# Minibinder mutations against a DUF4440 domain-containing protein

The target was a DUF4440 domain-containing protein from *Deinococcus aquiradiocola*.

Target sequence: MIPTNSAAEQDVRRTVTHLHQAMVDARTDVLEDLLDPGYTLTHLTGEVQPREAWFAAIRSRAFEYHHIREVATAVALEPDVAVVTGRGIVTATIHGMRHPWRLAFVMRFVRTGGRWVAMNAQYSTW

Starting minibinder: MDPLEEFLEEMKKKFKGFNERESDLIKRLYHFFKRKMGGSLSDNQIFVLVIHIFSKYRENGDLEKLEERLEELEEEEEEEEEQ

Predicted starting complex, target first:
Amino acid sequence: MIPTNSAAEQDVRRTVTHLHQAMVDARTDVLEDLLDPGYTLTHLTGEVQPREAWFAAIRSRAFEYHHIREVATAVALEPDVAVVTGRGIVTATIHGMRHPWRLAFVMRFVRTGGRWVAMNAQYSTW
Amino acid sequence: MDPLEEFLEEMKKKFKGFNERESDLIKRLYHFFKRKMGGSLSDNQIFVLVIHIFSKYRENGDLEKLEERLEELEEEEEEEEEQ
Repeated sequence: MIPTNSAAEQDVRRTVTHLHQAMVDARTDVLEDLLDPGYTLTHLTGEVQPREAWFAAIRSRAFEYHHIREVATAVALEPDVAVVTGRGIVTATIHGMRHPWRLAFVMRFVRTGGRWVAMNAQYSTW
Repeated sequence: MDPLEEFLEEMKKKFKGFNERESDLIKRLYHFFKRKMGGSLSDNQIFVLVIHIFSKYRENGDLEKLEERLEELEEEEEEEEEQ
């Protein structure tokens, strides 16, 4: 089945939600399937963290995601590229300190073999 | 007690061999993040960012690189203010 723009947008939105659920569940095996091997995460500090370092932080519980509420998302869609711009409230314990974080994000996806794979994410405050 | 002073006391307990140079770096990081994000983040959230980046660089033996990067960011900030 060849997806329409509406179906492709919904697939990207489901992928974002699936990614957030995997973070809360600390399922780095699931995240591995959703993220490119070269995936990077740019933090509020400007630090660019490689995928494997981010997984290590999750596994060690240096990053513990308790709840992620997706407040708003917008999708800019091309045939095989999607850019998701969103806002969320991420309740996380980071190095033993638990806080709700109001985070704006930009996530870039590439479609390969009918699946959306995240290439990078950039975070800021809102 | 001043929240930054309380934070520094906790850092002294957390890091073995914590010294005055590291204390000064922590203060500079705090004030930089406070200027950039203090309107959006509480002091406690800023402390989280500070300890995260400081501990990562300290663990890797890279505190000099962190100091250099911070100085670059502070210089960029001064240039923006002069415009």

All structures and binding effects described here were computed, and none was observed experimentally.

## Helix 3 and the target's strands

When V48P was introduced into the starting design, the initial incumbent, predicted binding was weakened. Binder Val48, in helix 3, had rested against target Ile94, Met97 and Trp101, whereas the mutant could not be placed reliably. Proline lacks a backbone NH and may have distorted the helix.

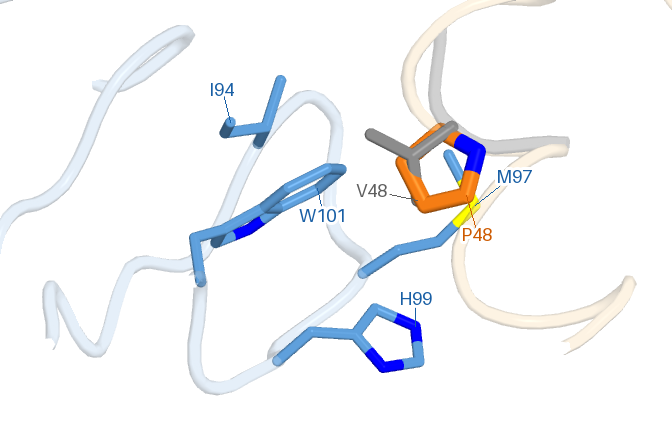
V48P overlaid on the earlier pose near target Ile94, Met97 and Trp101, with the old side chain gray, the new one orange and target residues blue. In every panel, a dashed line is a polar contact in that particular model; some don't hold up in repeat predictions, and the text doesn't count them.

With V48Y, the models showed much looser binding. No dependable pose emerged, suggesting that the nonpolar site occupied by valine could not accommodate a large aromatic ring.

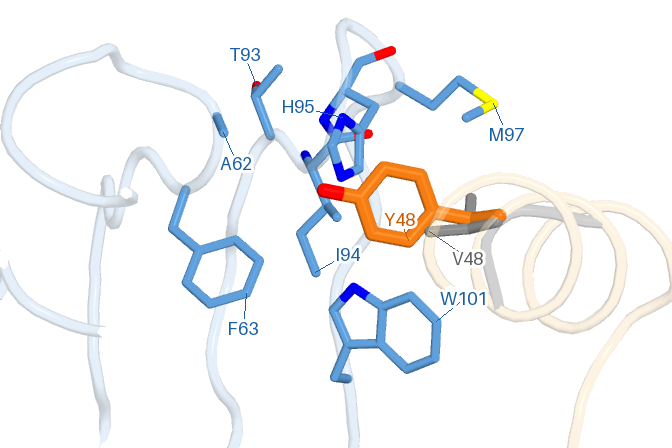
V48Y overlaid on the earlier pose near target Phe63, Ile94, Met97 and Trp101.

Predicted engagement of the target by the I51G mutant waned sharply. Binder Ile51, in helix 3, had touched target Met97, and the mutant's position was uncertain. Glycine removes the side chain and makes helices more flexible, and either effect could have contributed.

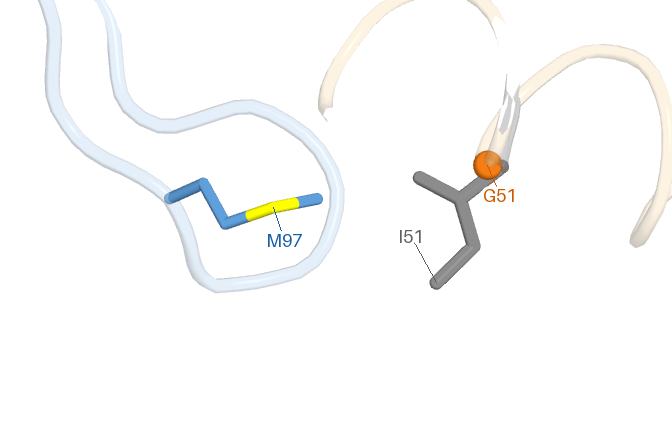
I51G overlaid on the earlier pose beside target Met97.

Introducing V48N greatly weakened computed binding and left the pose unresolved. Asparagine is close to valine in size, but its amide was probably ill suited to burial among target Ile94, Met97 and Trp101.

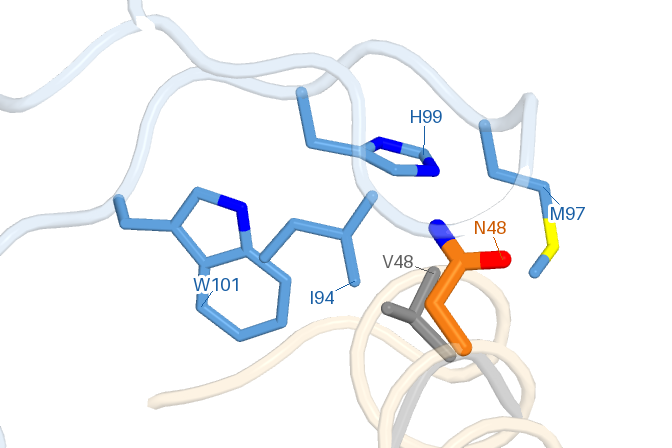
V48N overlaid on the earlier pose near target Ile94, Met97 and Trp101.

H52K gave much looser predicted binding. Binder His52, in helix 3, had hydrogen-bonded to target Glu47 and His95 while lying against Phe63 and His95. The lysine mutant had no trustworthy pose, perhaps because a charged amine was costly beside the phenylalanine ring, even with Glu47 nearby.

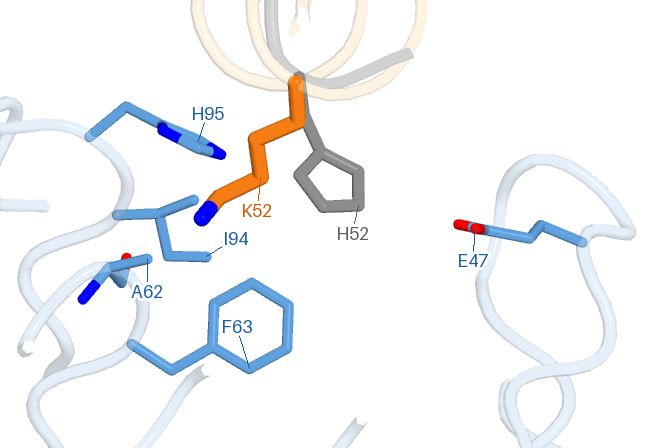
H52K overlaid on the earlier pose near target Glu47, Phe63 and His95.

Modelled engagement by the L49Q mutant fell steeply. Binder Leu49, in helix 3, had nestled against target Leu44, Thr45 and Trp101. No convincing complex formed with glutamine, consistent with a need for a nonpolar side chain here.

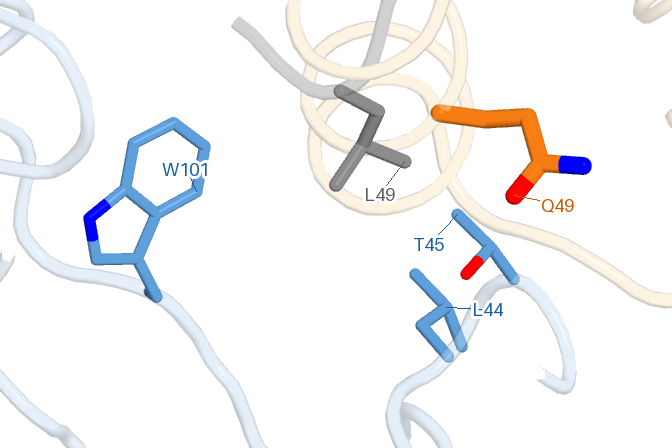
L49Q with target Leu44, Thr45 and Trp101.

When Q45R was introduced, predicted binding was severely weakened. Binder Gln45, in helix 3, had lain against target His99 and Trp101 and hydrogen-bonded to the backbone of Pro100. The mutant could not be positioned with confidence; the longer, charged arginine presumably failed to reproduce that geometry.

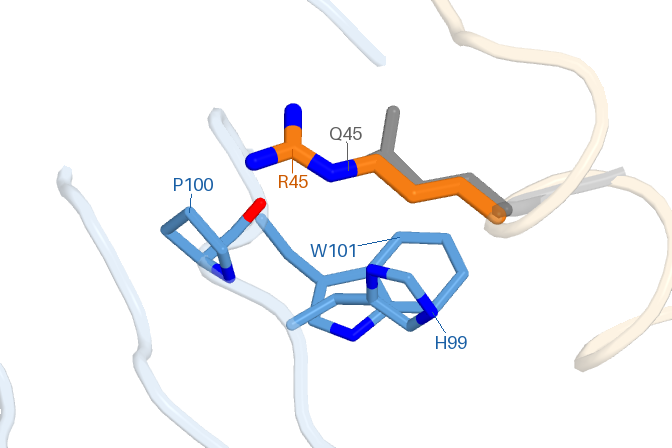
Q45R overlaid on the earlier pose near target His99, Pro100 and Trp101.

With V48L, the calculations showed far looser binding and no reliable pose. Leucine preserves valine's nonpolar character but is larger and branches farther from the backbone, so the site at target Ile94, Met97 and Trp101 appeared to select for shape as well.

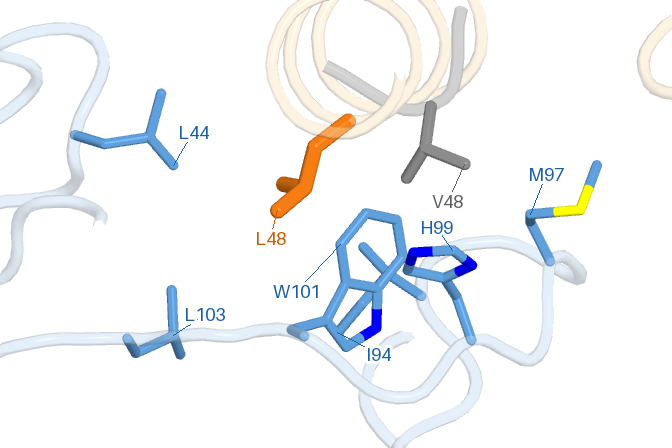
L48 of the V48L mutant with target Ile94, Met97, Trp101 and Leu103.

## Around target Glu47

Predicted engagement by the K56E mutant waned. Binder Lys56, in helix 3, had contacted target Glu47 and formed a salt bridge with it. The mutant adopted a different pose, in which Glu56 touched target His99 and paired with Arg102. Repulsion from Glu47 may have disfavored the original arrangement, and the starting design remained the incumbent.

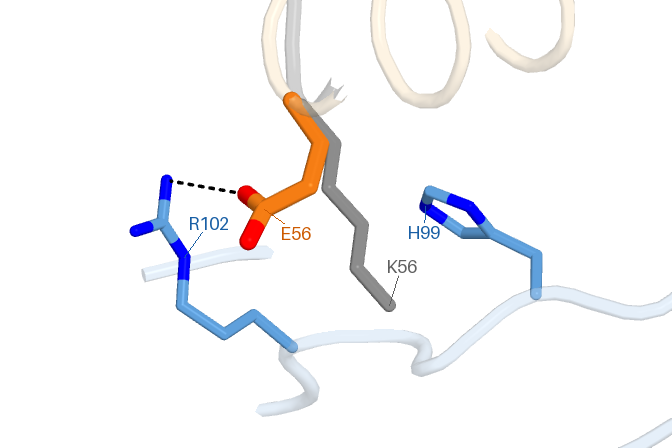
K56E near target His99 and Arg102, with the old binder overlaid on the new pose.

When I53M was introduced, predicted binding was improved. Binder Ile53, in helix 3, had only grazed target Thr45, whereas the longer, more flexible methionine lay against Glu47. Binder Tyr57 gained a hydrogen bond to Glu47, while His52 lost its own and Lys56 kept only its salt bridge. The benefit probably arose from this rearrangement as a whole. I53M became the incumbent.

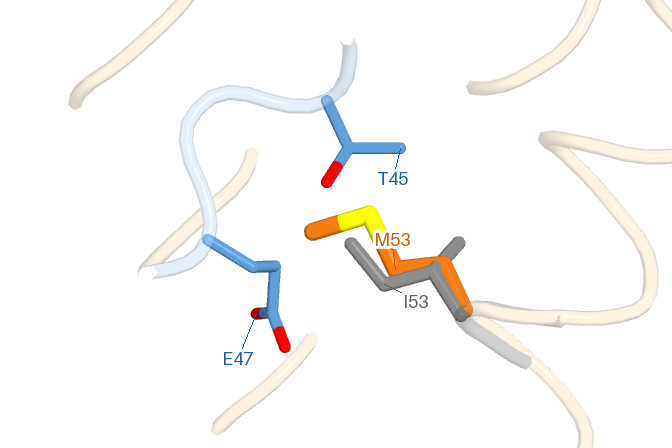
I53M with target Thr45 and Glu47.

## Helix 2 and the target's Leu44–Thr45 loop

Adding M37Y produced much tighter modelled binding. Binder Met37, in helix 2, had touched target Leu44. Tyrosine kept that contact, reached target Thr125 and hydrogen-bonded to the Leu44 backbone, and binder Met53 additionally settled against target Thr45. A broad ring tipped with a hydroxyl seemed well matched to a site offering both packing surface and an accessible backbone. M37Y+I53M became the incumbent.

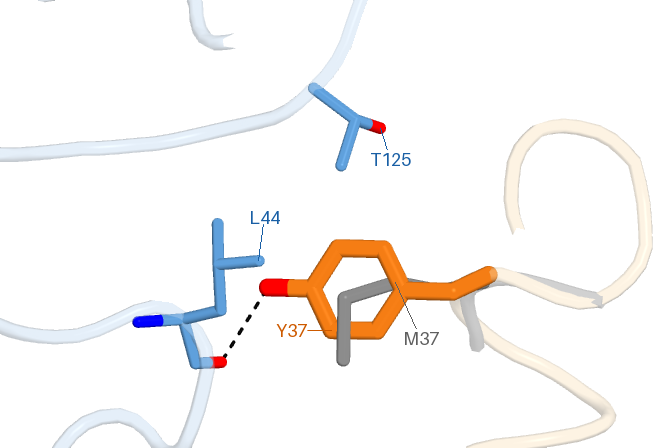
M37Y with target Leu44 and Thr125.

Predicted engagement by the F33Y mutant persisted essentially unchanged. Binder Phe33, in helix 2, had rested on target Thr45; tyrosine did likewise and added a hydrogen bond to its backbone. That bond may only have repaid the cost of removing water from the hydroxyl. Phe33 was retained.

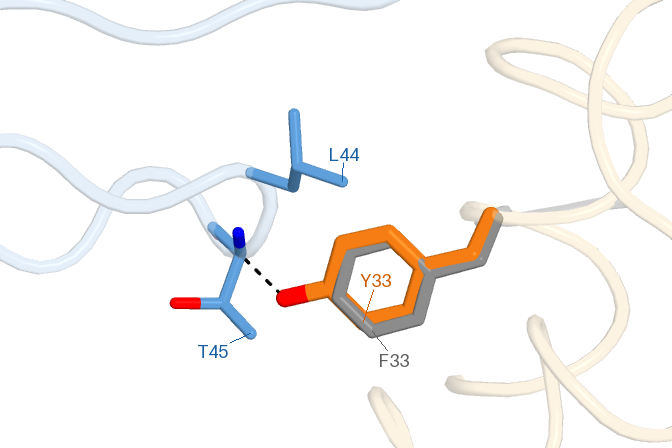
F33Y with target Leu44 and Thr45.

## Helix 3 near target Phe63, Glu47 and Met97

When H52M was introduced into the incumbent, computed binding was improved. Binder His52 had contacted target Phe63 and His95 and hydrogen-bonded to the latter. Methionine gave up His95 but fitted against target His43, Phe63 and Ile94. Together with the lysine result, this suggested that the site favored uncharged, nonpolar packing. M37Y+H52M+I53M became the incumbent.

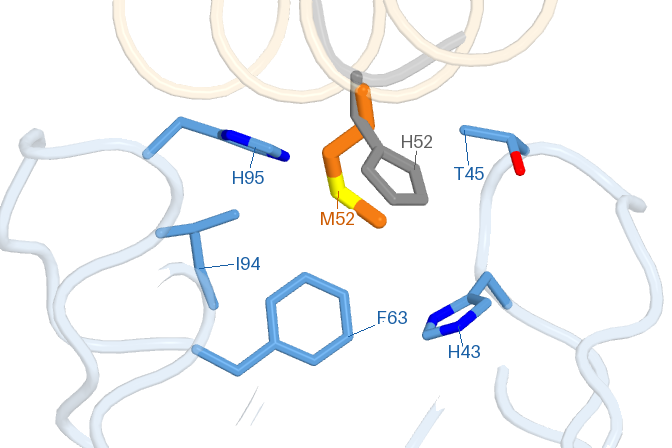
H52M with target His43, Phe63, Ile94 and His95.

With K56D, predicted binding was much looser. The salt bridge from binder Lys56 to target Glu47 disappeared, and aspartate only brushed Glu47 and His95. As with glutamate, placing a negative charge near Glu47 probably compounded the loss.

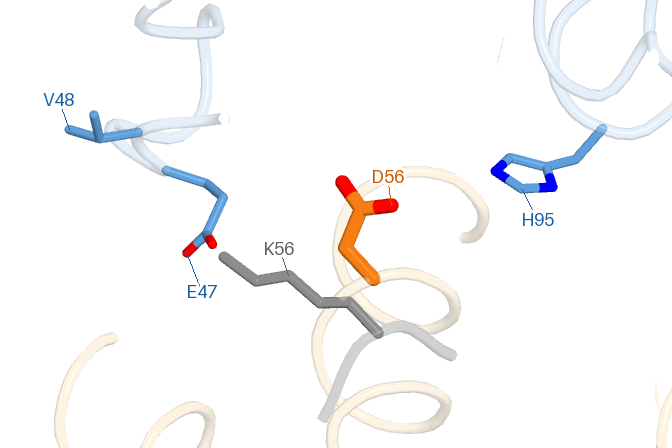
K56D with target Glu47, Val48 and His95.

Modelled engagement by the K56N mutant waned. Asparagine made no persistent contact with the target in place of the Glu47 salt bridge. Because a neutral residue also did worse than lysine, though less severely than aspartate, the positive charge itself appeared useful. Lys56 was kept.

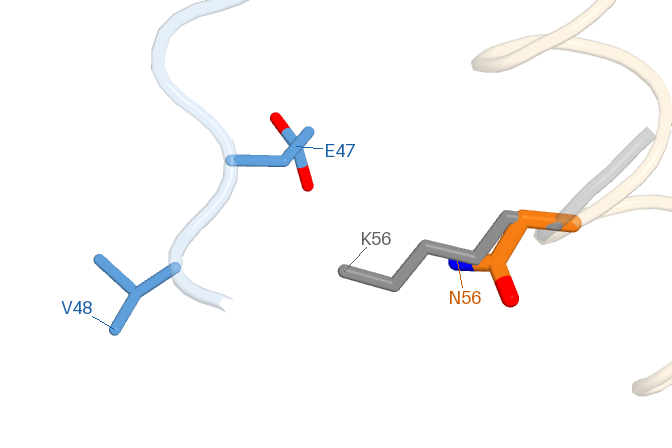
K56N with target Glu47 and Val48.

Introducing I51N left predicted binding essentially unchanged. Binder Ile51 by then lay against target His95 and Met97, which asparagine merely skimmed. This packing therefore seemed dispensable, and the earlier glycine penalty may have reflected helix flexibility, although the two mutations were made in different backgrounds. Ile51 stayed.

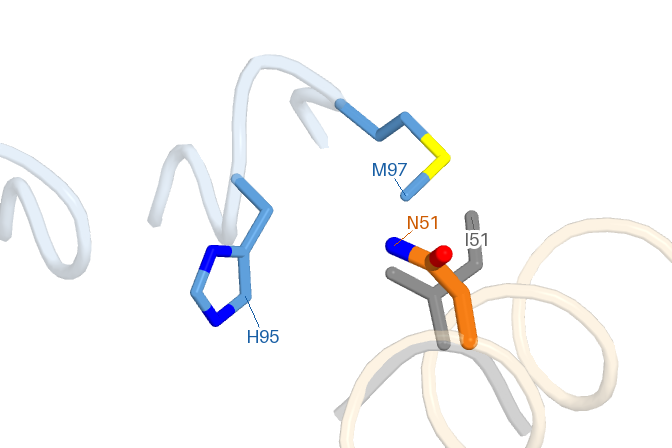
I51N with target His95 and Met97.

V48L, this time in the M37Y+H52M+I53M background, gave far looser computed binding. Leucine touched target Ile94, Met97 and Trp101 just as valine had, but binder Ile51 lost contact with Met97 and binder Met52 with target His43. The extra bulk probably held the helix away from the surface, and Val48 was retained.

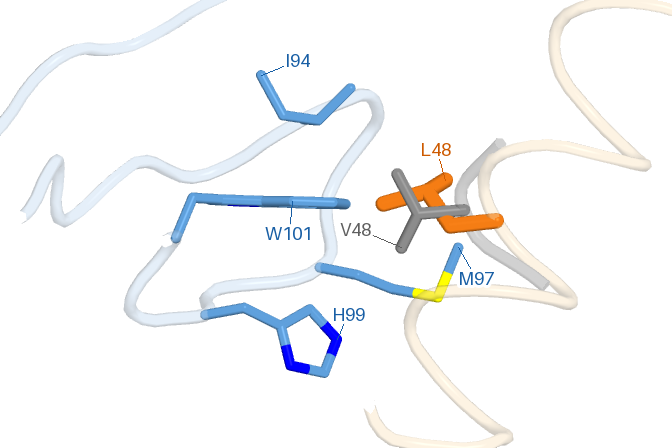
V48L with target Ile94, Met97, His99 and Trp101.

## Helix 2 beside target Thr125

Predicted engagement by the Y37E mutant waned. Glutamate hydrogen-bonded to target Thr125 but lost tyrosine's packing on Leu44 and Thr125 and its bond to the Leu44 backbone. Binder Ser40, in the loop after helix 2, exchanged its hydrogen bond to Thr125 for simple contact. The new polar interaction apparently could not replace the ring and its hydroxyl, so Tyr37 was kept.

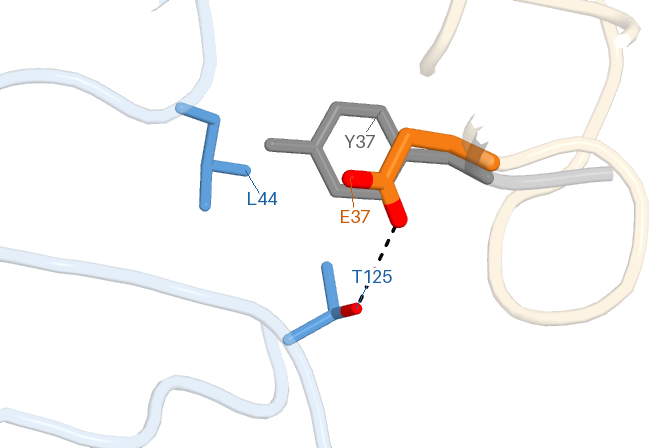
Y37E with target Leu44 and Thr125.

## The whole interface

The best design was M37Y+H52M+I53M, which had a confidently modelled interface and was predicted to bind far better than the starting design.

Final minibinder: MDPLEEFLEEMKKKFKGFNERESDLIKRLYHFFKRKYGGSLSDNQIFVLVIMMFSKYRENGDLEKLEERLEELEEEEEEEEEQ

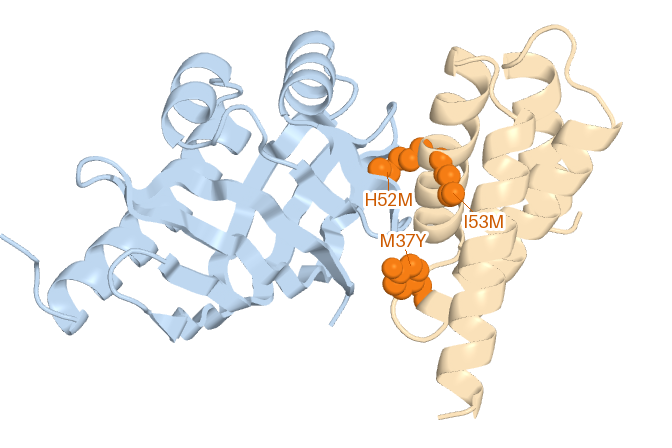
The final complex, with the target pale blue, the binder pale orange and the side chains that differ from the start shown as orange spheres.

The predictions favored a closely fitted nonpolar core on binder helix 3: compact Val48 against target Ile94, Met97 and Trp101, Leu49 against Leu44, Thr45 and Trp101, and Met52 against His43, Phe63 and Ile94. Beside this core, they favored a neutral glutamine at binder position 45, bonding to the target's Pro100 backbone. On helix 2, tyrosine at position 37 gave the largest gain, combining ring packing with a hydrogen bond to the target's Leu44 backbone.

Target Glu47 was best served by a positive charge at binder position 56 and a flexible methionine at 53. In the final model it also hydrogen-bonded to binder Tyr57 and formed a salt bridge with binder Arg69, although neither position was mutated. Binder position 33 accepted either phenylalanine or tyrosine, and position 51 accepted asparagine.

The predictions argued against larger, polar or helix-breaking residues at binder position 48, a polar residue at 49, arginine at 45, lysine at 52, glycine at 51, glutamate at 37 and loss or reversal of the charge at 56.